Designing a nanobody against general stress protein 13

The target is general stress protein 13 from Lactobacillales, or possibly one domain of it: MKIGDKLKGVITGIKPYGAFVSLENGTTGLIHISEIKTGYIDNIYNTLKVDQDVLVQVVDFDEFTQKASLSLRTLEEEKIKFLIATVSQIVD

The starting binder is a nanobody, numbered sequentially along its chain: QVQLQESGGGLVQAGGSLRLSCAASGNISSINAYGWYRQAPGKERELVASIVGPDYTNYADSVKGRFTISRDNAKNTVYLQMNSLKPEDTAVYYCAAGRLGTADDDPTKESSYRYWGQGTQVTVSS

Predicted structure:
């Protein structure tokens, strides 16, 4: 596992500060609330649910504890950037 | 591996203020939670404050409204601002750091923190 990897996972727990994920490769991680989307989230419990399938990006990984820091925000931003580039290509 | 170095402890009169600092070095990207603990002579070590990520904080009831935990990510430093100090705040204060990664991890539990500083003495005189 390395920074930038995109992995499927399942939400296993939700706390006010973030969501815990069990990843398809057997590791675990935390999506901090600031990494769930661009902008403010007033209630994480309305945004994510336990047992929800997610696609996440590894933003950090500690080989010692085998725990990752994960993001949904970076994938959202990447999708928006791709959509902008695709629209520009179609117009031209 | 992470090293933690506390500073800012000392002797202060009751009602006074101190600011503790905890400088983190090494593989600091592996850390997503910090805590301040304290231990007075003859007592068990207790949580004072914790911070998860940049800004999610928690405080012991005995320090709410008087103490503030904060981070400066640019300096990789965690602070504990201690105001309105009382003689019962006298203790050795420890900085702790860890990585929360499973649903069983709890930032209020000592077991969530792998790395510990050597402690700094705070003495509050009446």
């Amino acid at each position: 596992m390395k920074i930038g990897d995109k992995l499927k996972g399942v939400i296993t727990g939700i706390k006010p500060y973030g969501a815990f994920v069990s990843l398809e490769n057997g590791t675990t991680g935390l999506i901090h609330i600031s990494e769930i989307k661009t902008g403010y989230i007033d209630n994480i419990y309305n945004t994510l649910k336990v047992d929800q399938d997610v696609l996440v990006q590894v933003v950090d990984f500690d080989e010692f504890t085998q725990k990752a820091s994960l993001s949904l925000r970076t994938l959202e931003e990447e999708k928006i950037k791709f959509l902008i580039a695709t629209v520009s290509q179609i117009v031209d | 591996q992470v090293q933690l170095q506390e500073s800012g402890g000392g002797l202060v009169q009751a009602g006074g203020s101190l600011r503790l600092s905890c400088a983190a070095s090494g593989n600091i990207s592996s850390i997503n939670a910090y805590g301040w603990y304290r231990q007075a002579p003859g007592k068990e070590r207790e949580l004072v404050a914790s911070i998860v990520g940049p800004d999610y904080t928690n405080y012991a009831d005995s320090v709410k409204g008087r103490f503030t935990i904060s981070r400066d990510n640019a300096k990789n430093t965690v602070y504990l601002q201690m105001n309105s100090l009382k003689p019962e705040d006298t203790a050795v204060y420890y900085c702790a750091a860890g990585r929360l990664g499973t649903a069983d991890d709890d930032p209020t539990k000592e077991s969530s923190y792998r790395y510990w500083g050597q402690g700094t003495q705070v003495t509050v005189s009446s």

The target site spans strands and loops. It offers aromatic rings (Tyr17, Phe20, His32, Phe64), the strand segment Thr28 to Leu30, and a charged patch of Asp60, Asp62 and Lys67. All structures and binding effects described here are predicted by computation, and none has been measured.

Each round mutates the template, meaning the best design so far. The first template is the starting nanobody, which has no reliably predicted position on the target.

Round 1 combines p.Arg99Asp and p.Tyr115Ile in CDR3, and the pair is predicted to be harmful. One reverses a charge and the other removes an aromatic ring, but neither design docks convincingly, so contacts cannot explain the result.

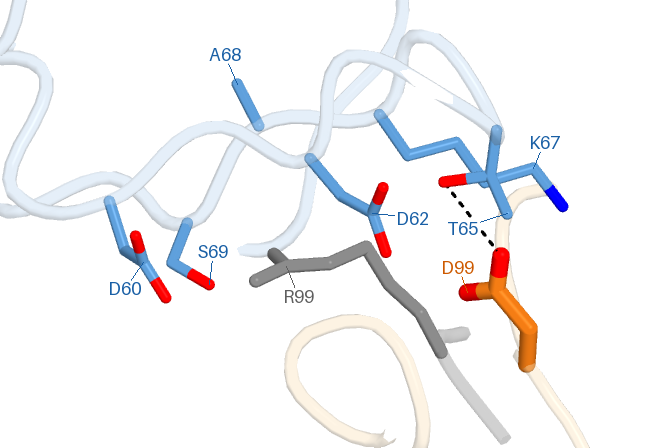
The binder's p.Arg99Asp with target Asp60, Asp62 and Lys67; in close-ups the old side chain is gray, the new one orange and the target blue. These views use one predicted model apiece and draw its polar contacts as dashes; the text counts only contacts that most of the models share.

Round 2 makes p.Pro54Leu in CDR2 and p.Leu100Met in CDR3, and the variant is predicted to bind worse. Both add flexibility, though with the pose still unsettled neither can be singled out.

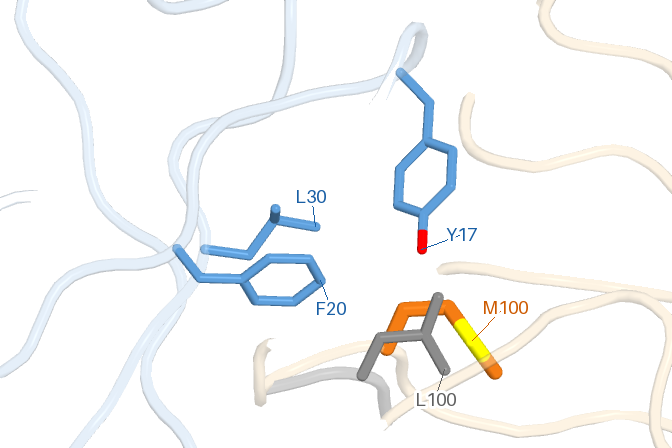
The binder's p.Leu100Met with target Tyr17, Phe20 and Leu30.

In round 3, p.Gly101Thr in CDR3 is predicted to weaken binding. A branched side chain restricts the backbone more than glycine does, but there are no dependable contacts to compare.

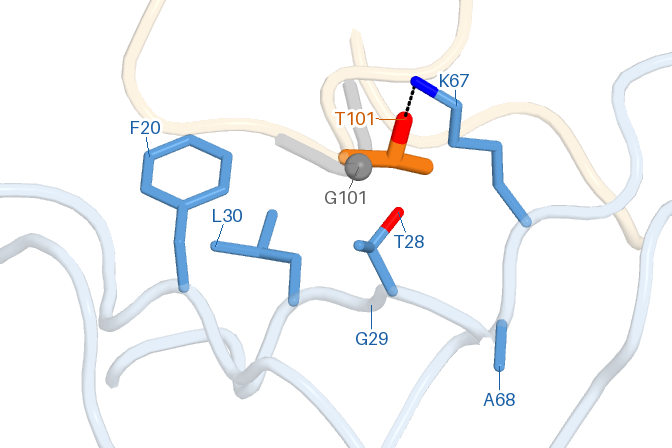
The binder's p.Gly101Thr with target Thr28, Gly29 and Leu30.

With p.Asp105Trp in round 4, the modelled interface deteriorates. Trading a small CDR3 acid for a large ring leaves the placement uncertain and the cause unclear.

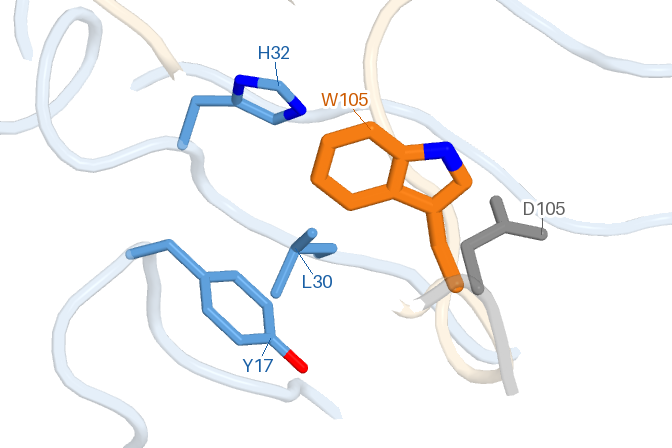
The binder's p.Asp105Trp with target Tyr17, Leu30 and His32, the old binder overlaid on the new pose.

Round 5 pairs p.Thr102Asp and p.Glu110Ala in CDR3, and the modelled interaction gets stronger. A credible pose appears, in which Asp102 grazes target Phe20, Thr28 and Lys67, while Ala110 makes no consistent contact. Such light contacts do not explain the gain or show which mutation is responsible. Both enter the template.

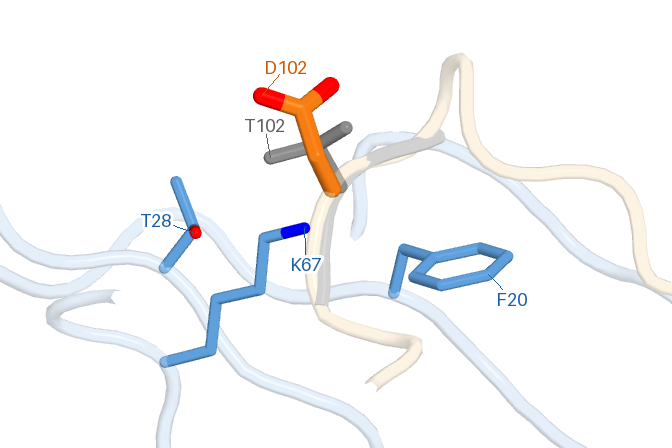
The binder's p.Thr102Asp with target Phe20, Thr28 and Lys67.

Round 6 brings p.Asn32Asp in CDR1 and p.Pro107Arg in CDR3, and the variant is predicted to bind far worse. In the template, Asn32 brushes target Leu30 and Ser69, and Pro107 rests against target Tyr17. The variant has no reliable pose. Proline stacks well on aromatic rings, so its loss may matter, but so may either new charge.

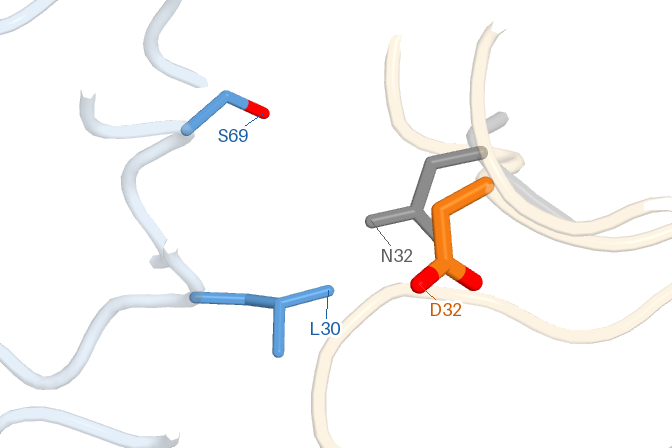
The binder's p.Asn32Asp with target Leu30 and Ser69.

Round 7 tests p.Asn32Phe alone, and it is predicted to be harmful. Asparagine's light touch on target Leu30 and Ser69 gives way to an uncertain pose, perhaps because the spot suits a modest, neutral side chain.

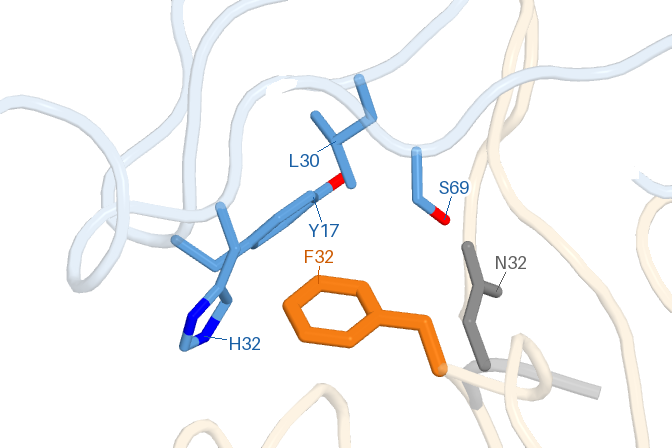
The binder's p.Asn32Phe with target Tyr17, Leu30, His32 and Ser69.

In round 8, p.Gly101Ser makes the modelled interaction much weaker. The backbone of Gly101 hydrogen-bonds to target Thr28 and to the backbone of target Gly29, whereas the serine variant does not dock reliably. Such a close approach probably needs glycine's size or flexibility, which would also fit the threonine result.

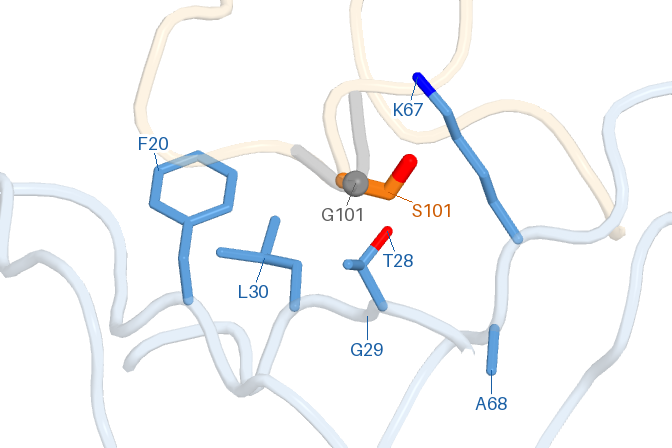
The binder's p.Gly101Ser with target Phe20, Thr28, Gly29 and Leu30.

Round 9 joins p.Tyr56Phe in CDR2 with p.Asp102Glu in CDR3, and the modelled interface deteriorates sharply. Tyr56 had lain against target Pro16 and Tyr17, with Asp102 skimming target Phe20, Thr28 and Lys67. The pose is now uncertain, and the missing hydroxyl cannot be separated from the longer acid as a cause.

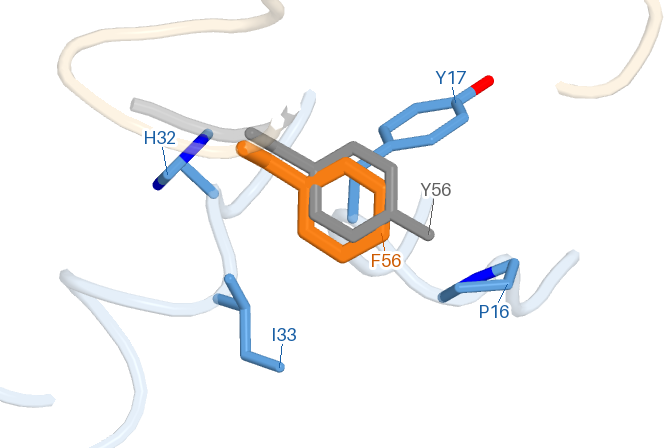
The binder's p.Tyr56Phe with target Pro16, Tyr17, His32 and Ile33.

Round 10's mutation, p.Leu100Arg, is predicted to weaken binding greatly. Leucine sits against the ring of target Tyr17, and arginine leaves no dependable pose. A compact hydrophobic group seems to suit this aromatic surface better than a long, charged one.

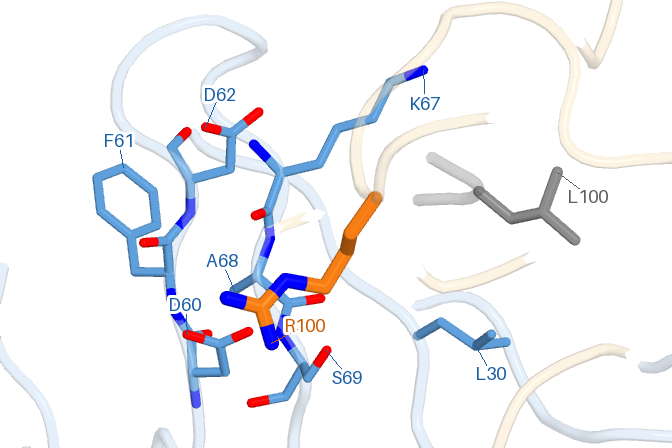
The binder's p.Leu100Arg with target Leu30, Asp60, Asp62 and Lys67, the variant overlaid on the earlier pose.

Round 11 introduces p.Ser30Pro in CDR1, which is predicted to be very harmful. Serine nestles against target Asp62, and with proline the docking becomes unreliable. Proline stiffens the loop and has neither a hydroxyl nor a backbone NH, which plausibly makes it a poor neighbor for an acidic patch.

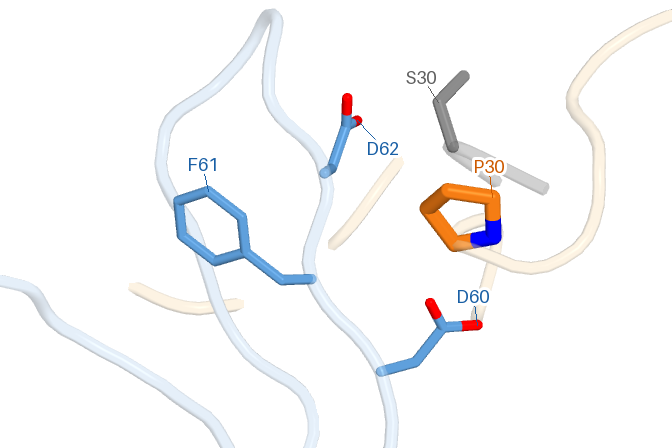
The binder's p.Ser30Pro with target Asp60, Phe61 and Asp62.

In round 12, p.Arg99Met is predicted to strengthen binding greatly. Arginine forms a salt bridge with target Asp60, lies against target Asp62, Thr65 and Lys67, and hydrogen-bonds to the Lys67 backbone. Methionine gives up the bridge, that bond and Thr65, but packs against target Asp62, Lys67 and Ala68. The bond from the binder's own backbone to Lys67 persists.

Elsewhere, the binder's Ser29 and the backbone of Ser30 gain hydrogen bonds to target Asp60, and Leu100 reaches target Phe20, while the Val52 backbone loses its bond to target His32. A likely reading is that methionine keeps the packing while freeing Asp60 for CDR1, so a salt bridge need not be the best use of a charged residue. Met99 joins the template.

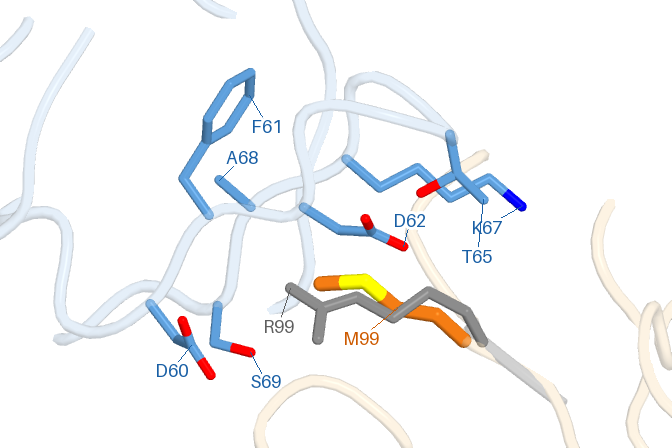
The binder's p.Arg99Met with target Asp60, Asp62, Thr65, Lys67 and Ala68.

Round 13 follows with p.Met99Asp, and the variant is predicted to bind much worse. Methionine's fit against target Asp62, Lys67 and Ala68 is replaced by an unsettled pose. Aspartate is probably too short to pack there and may be repelled by the target's acids.

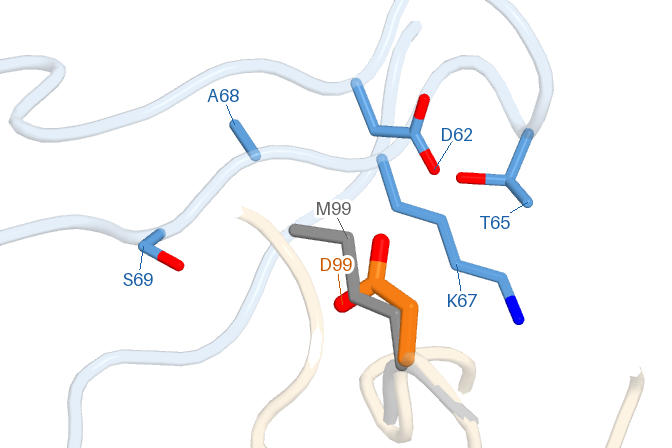
The binder's p.Met99Asp with target Asp62, Lys67 and Ala68, the variant overlaid on the earlier pose.

With p.Asp105Ser in round 14, the modelled interaction gets far weaker. Asp105 forms a salt bridge with target Lys67, which serine cannot supply, and no reliable pose remains. Together with the tryptophan result, this suggests that the negative charge matters.

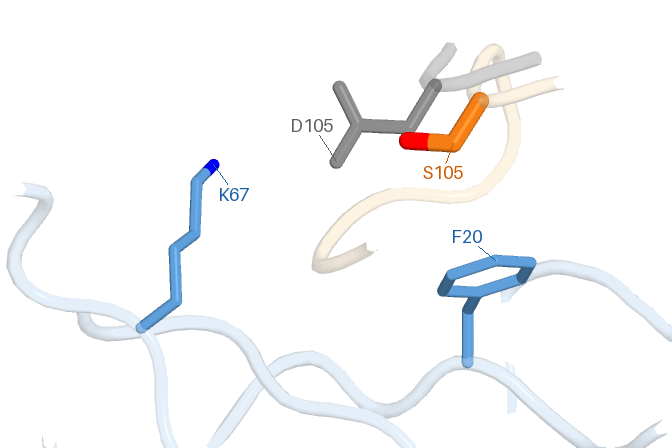
The binder's p.Asp105Ser with target Phe20 and Lys67.

Round 15 makes p.Ser29Leu in CDR1, and the modelled interface deteriorates badly. Serine's hydrogen bond to target Asp60 becomes a glancing contact. The binder's Met99 also loses touch with target Asp62, Leu100 with target Phe20, and Ala103 with target Thr12, although Val52 regains its backbone bond to target His32. The serine bond therefore seems to help seat the whole binder.

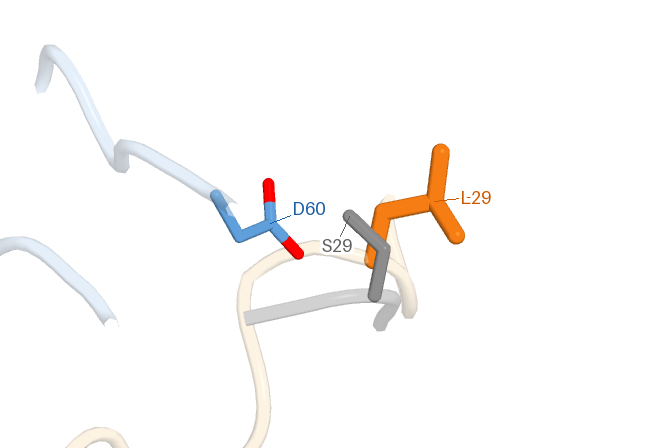
The binder's p.Ser29Leu with target Asp60.

Round 16 repeats p.Gly101Ser on the current template, where it is again predicted to be very harmful. Glycine's backbone bonds to target Thr28 and Gly29 give way to an uncertain pose, so Met99 apparently does not relax the need for glycine.

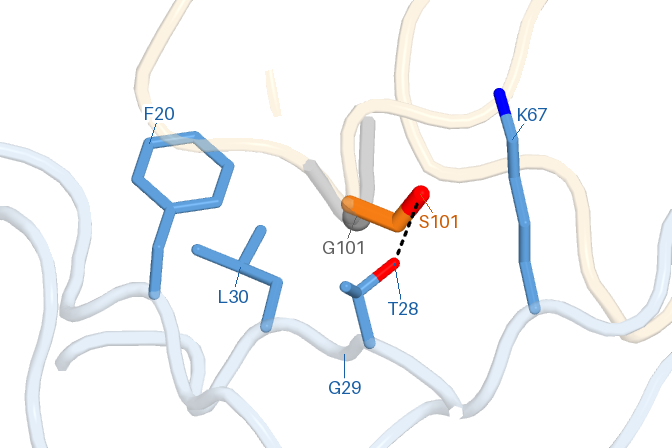
The binder's p.Gly101Ser with target Thr28, Gly29 and Lys67.

In round 17, p.Tyr56Leu is predicted to weaken binding severely. Tyrosine covers target Pro16 and Tyr17, while the leucine variant finds no convincing position. Its flat ring may be needed, and since the phenylalanine variant also fared poorly, albeit with a second mutation, the hydroxyl may count too.

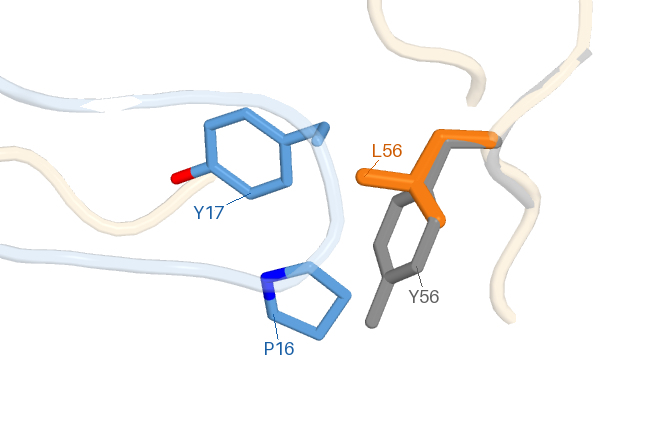
The binder's p.Tyr56Leu with target Pro16 and Tyr17, the variant overlaid on the earlier pose.

Round 18 brings p.Arg114Leu in CDR3, which is predicted to be helpful. Both side chains lean on target Phe64, so the contacts alone do not explain the gain. Leucine may offer the ring a better hydrophobic partner without bringing a charge along. The template now carries Leu114.

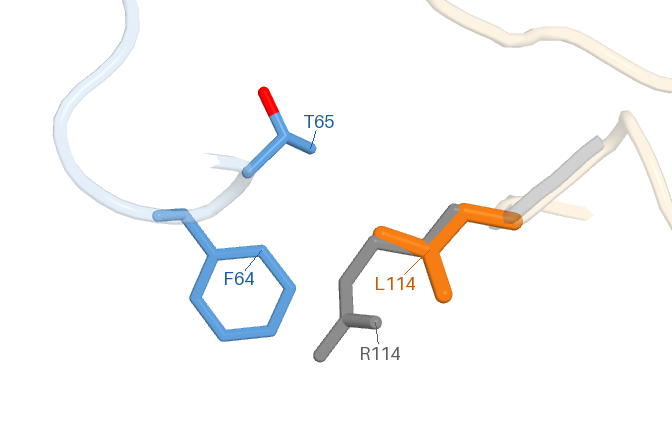
The binder's p.Arg114Leu with target Phe64 and Thr65.

In round 19, p.Asp102Asn is predicted to be harmless, leaving binding about the same. Asparagine grazes target Phe20, Thr28 and Lys67 just as aspartate does, though the binder's Ser30 loses a hydrogen bond to target Asp62. The charge at 102 appears dispensable, and the template keeps Asp102.

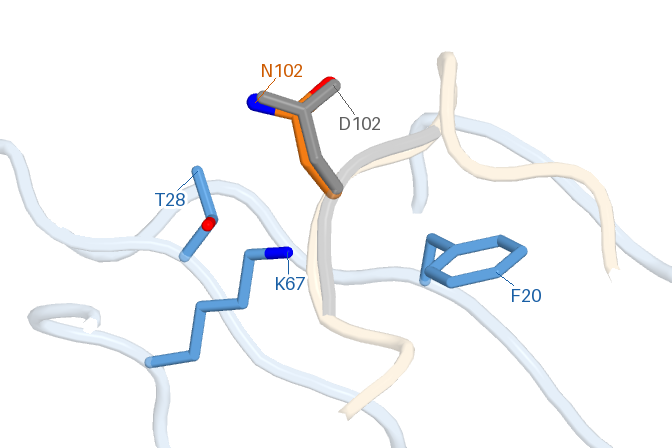
The binder's p.Asp102Asn with target Phe20, Thr28 and Lys67.

The best design overall comes from round 18 and carries p.Arg99Met, p.Thr102Asp, p.Glu110Ala and p.Arg114Leu. It has a confidently modelled interface and is predicted to bind far better than the start.

Its sequence is: QVQLQESGGGLVQAGGSLRLSCAASGNISSINAYGWYRQAPGKERELVASIVGPDYTNYADSVKGRFTISRDNAKNTVYLQMNSLKPEDTAVYYCAAGMLGDADDDPTKASSYLYWGQGTQVTVSS

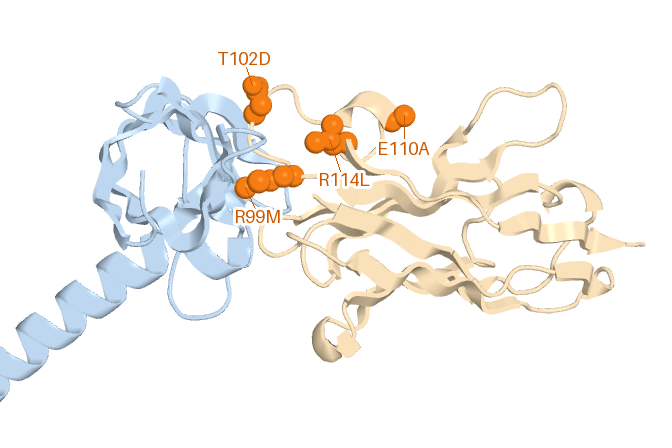
The final complex, with the target pale blue, the binder pale orange and side chains that differ from the start as orange spheres.

For this target, the predictions favor small hydrogen-bonding residues, the binder's Ser29 and Ser30, against target Asp60 and Asp62. They favor a long, uncharged side chain at binder position 99, glycine at 101 beside target Thr28 and Gly29, and an acid at 105 facing target Lys67. The target's rings are best met by nonpolar packing: Tyr56, Leu100 and Pro107 on target Tyr17, Leu100 also on target Phe20, and Leu114 on target Phe64. Val52, Pro54 and Ala103 add packing but are never tested alone, and position 102 accepts aspartate or asparagine.

The predictions argue against charge at binder positions 99, 100 and 114, bulk at 29 and 32, proline at 30, any side chain at 101, and the loss of Tyr56 or Asp105.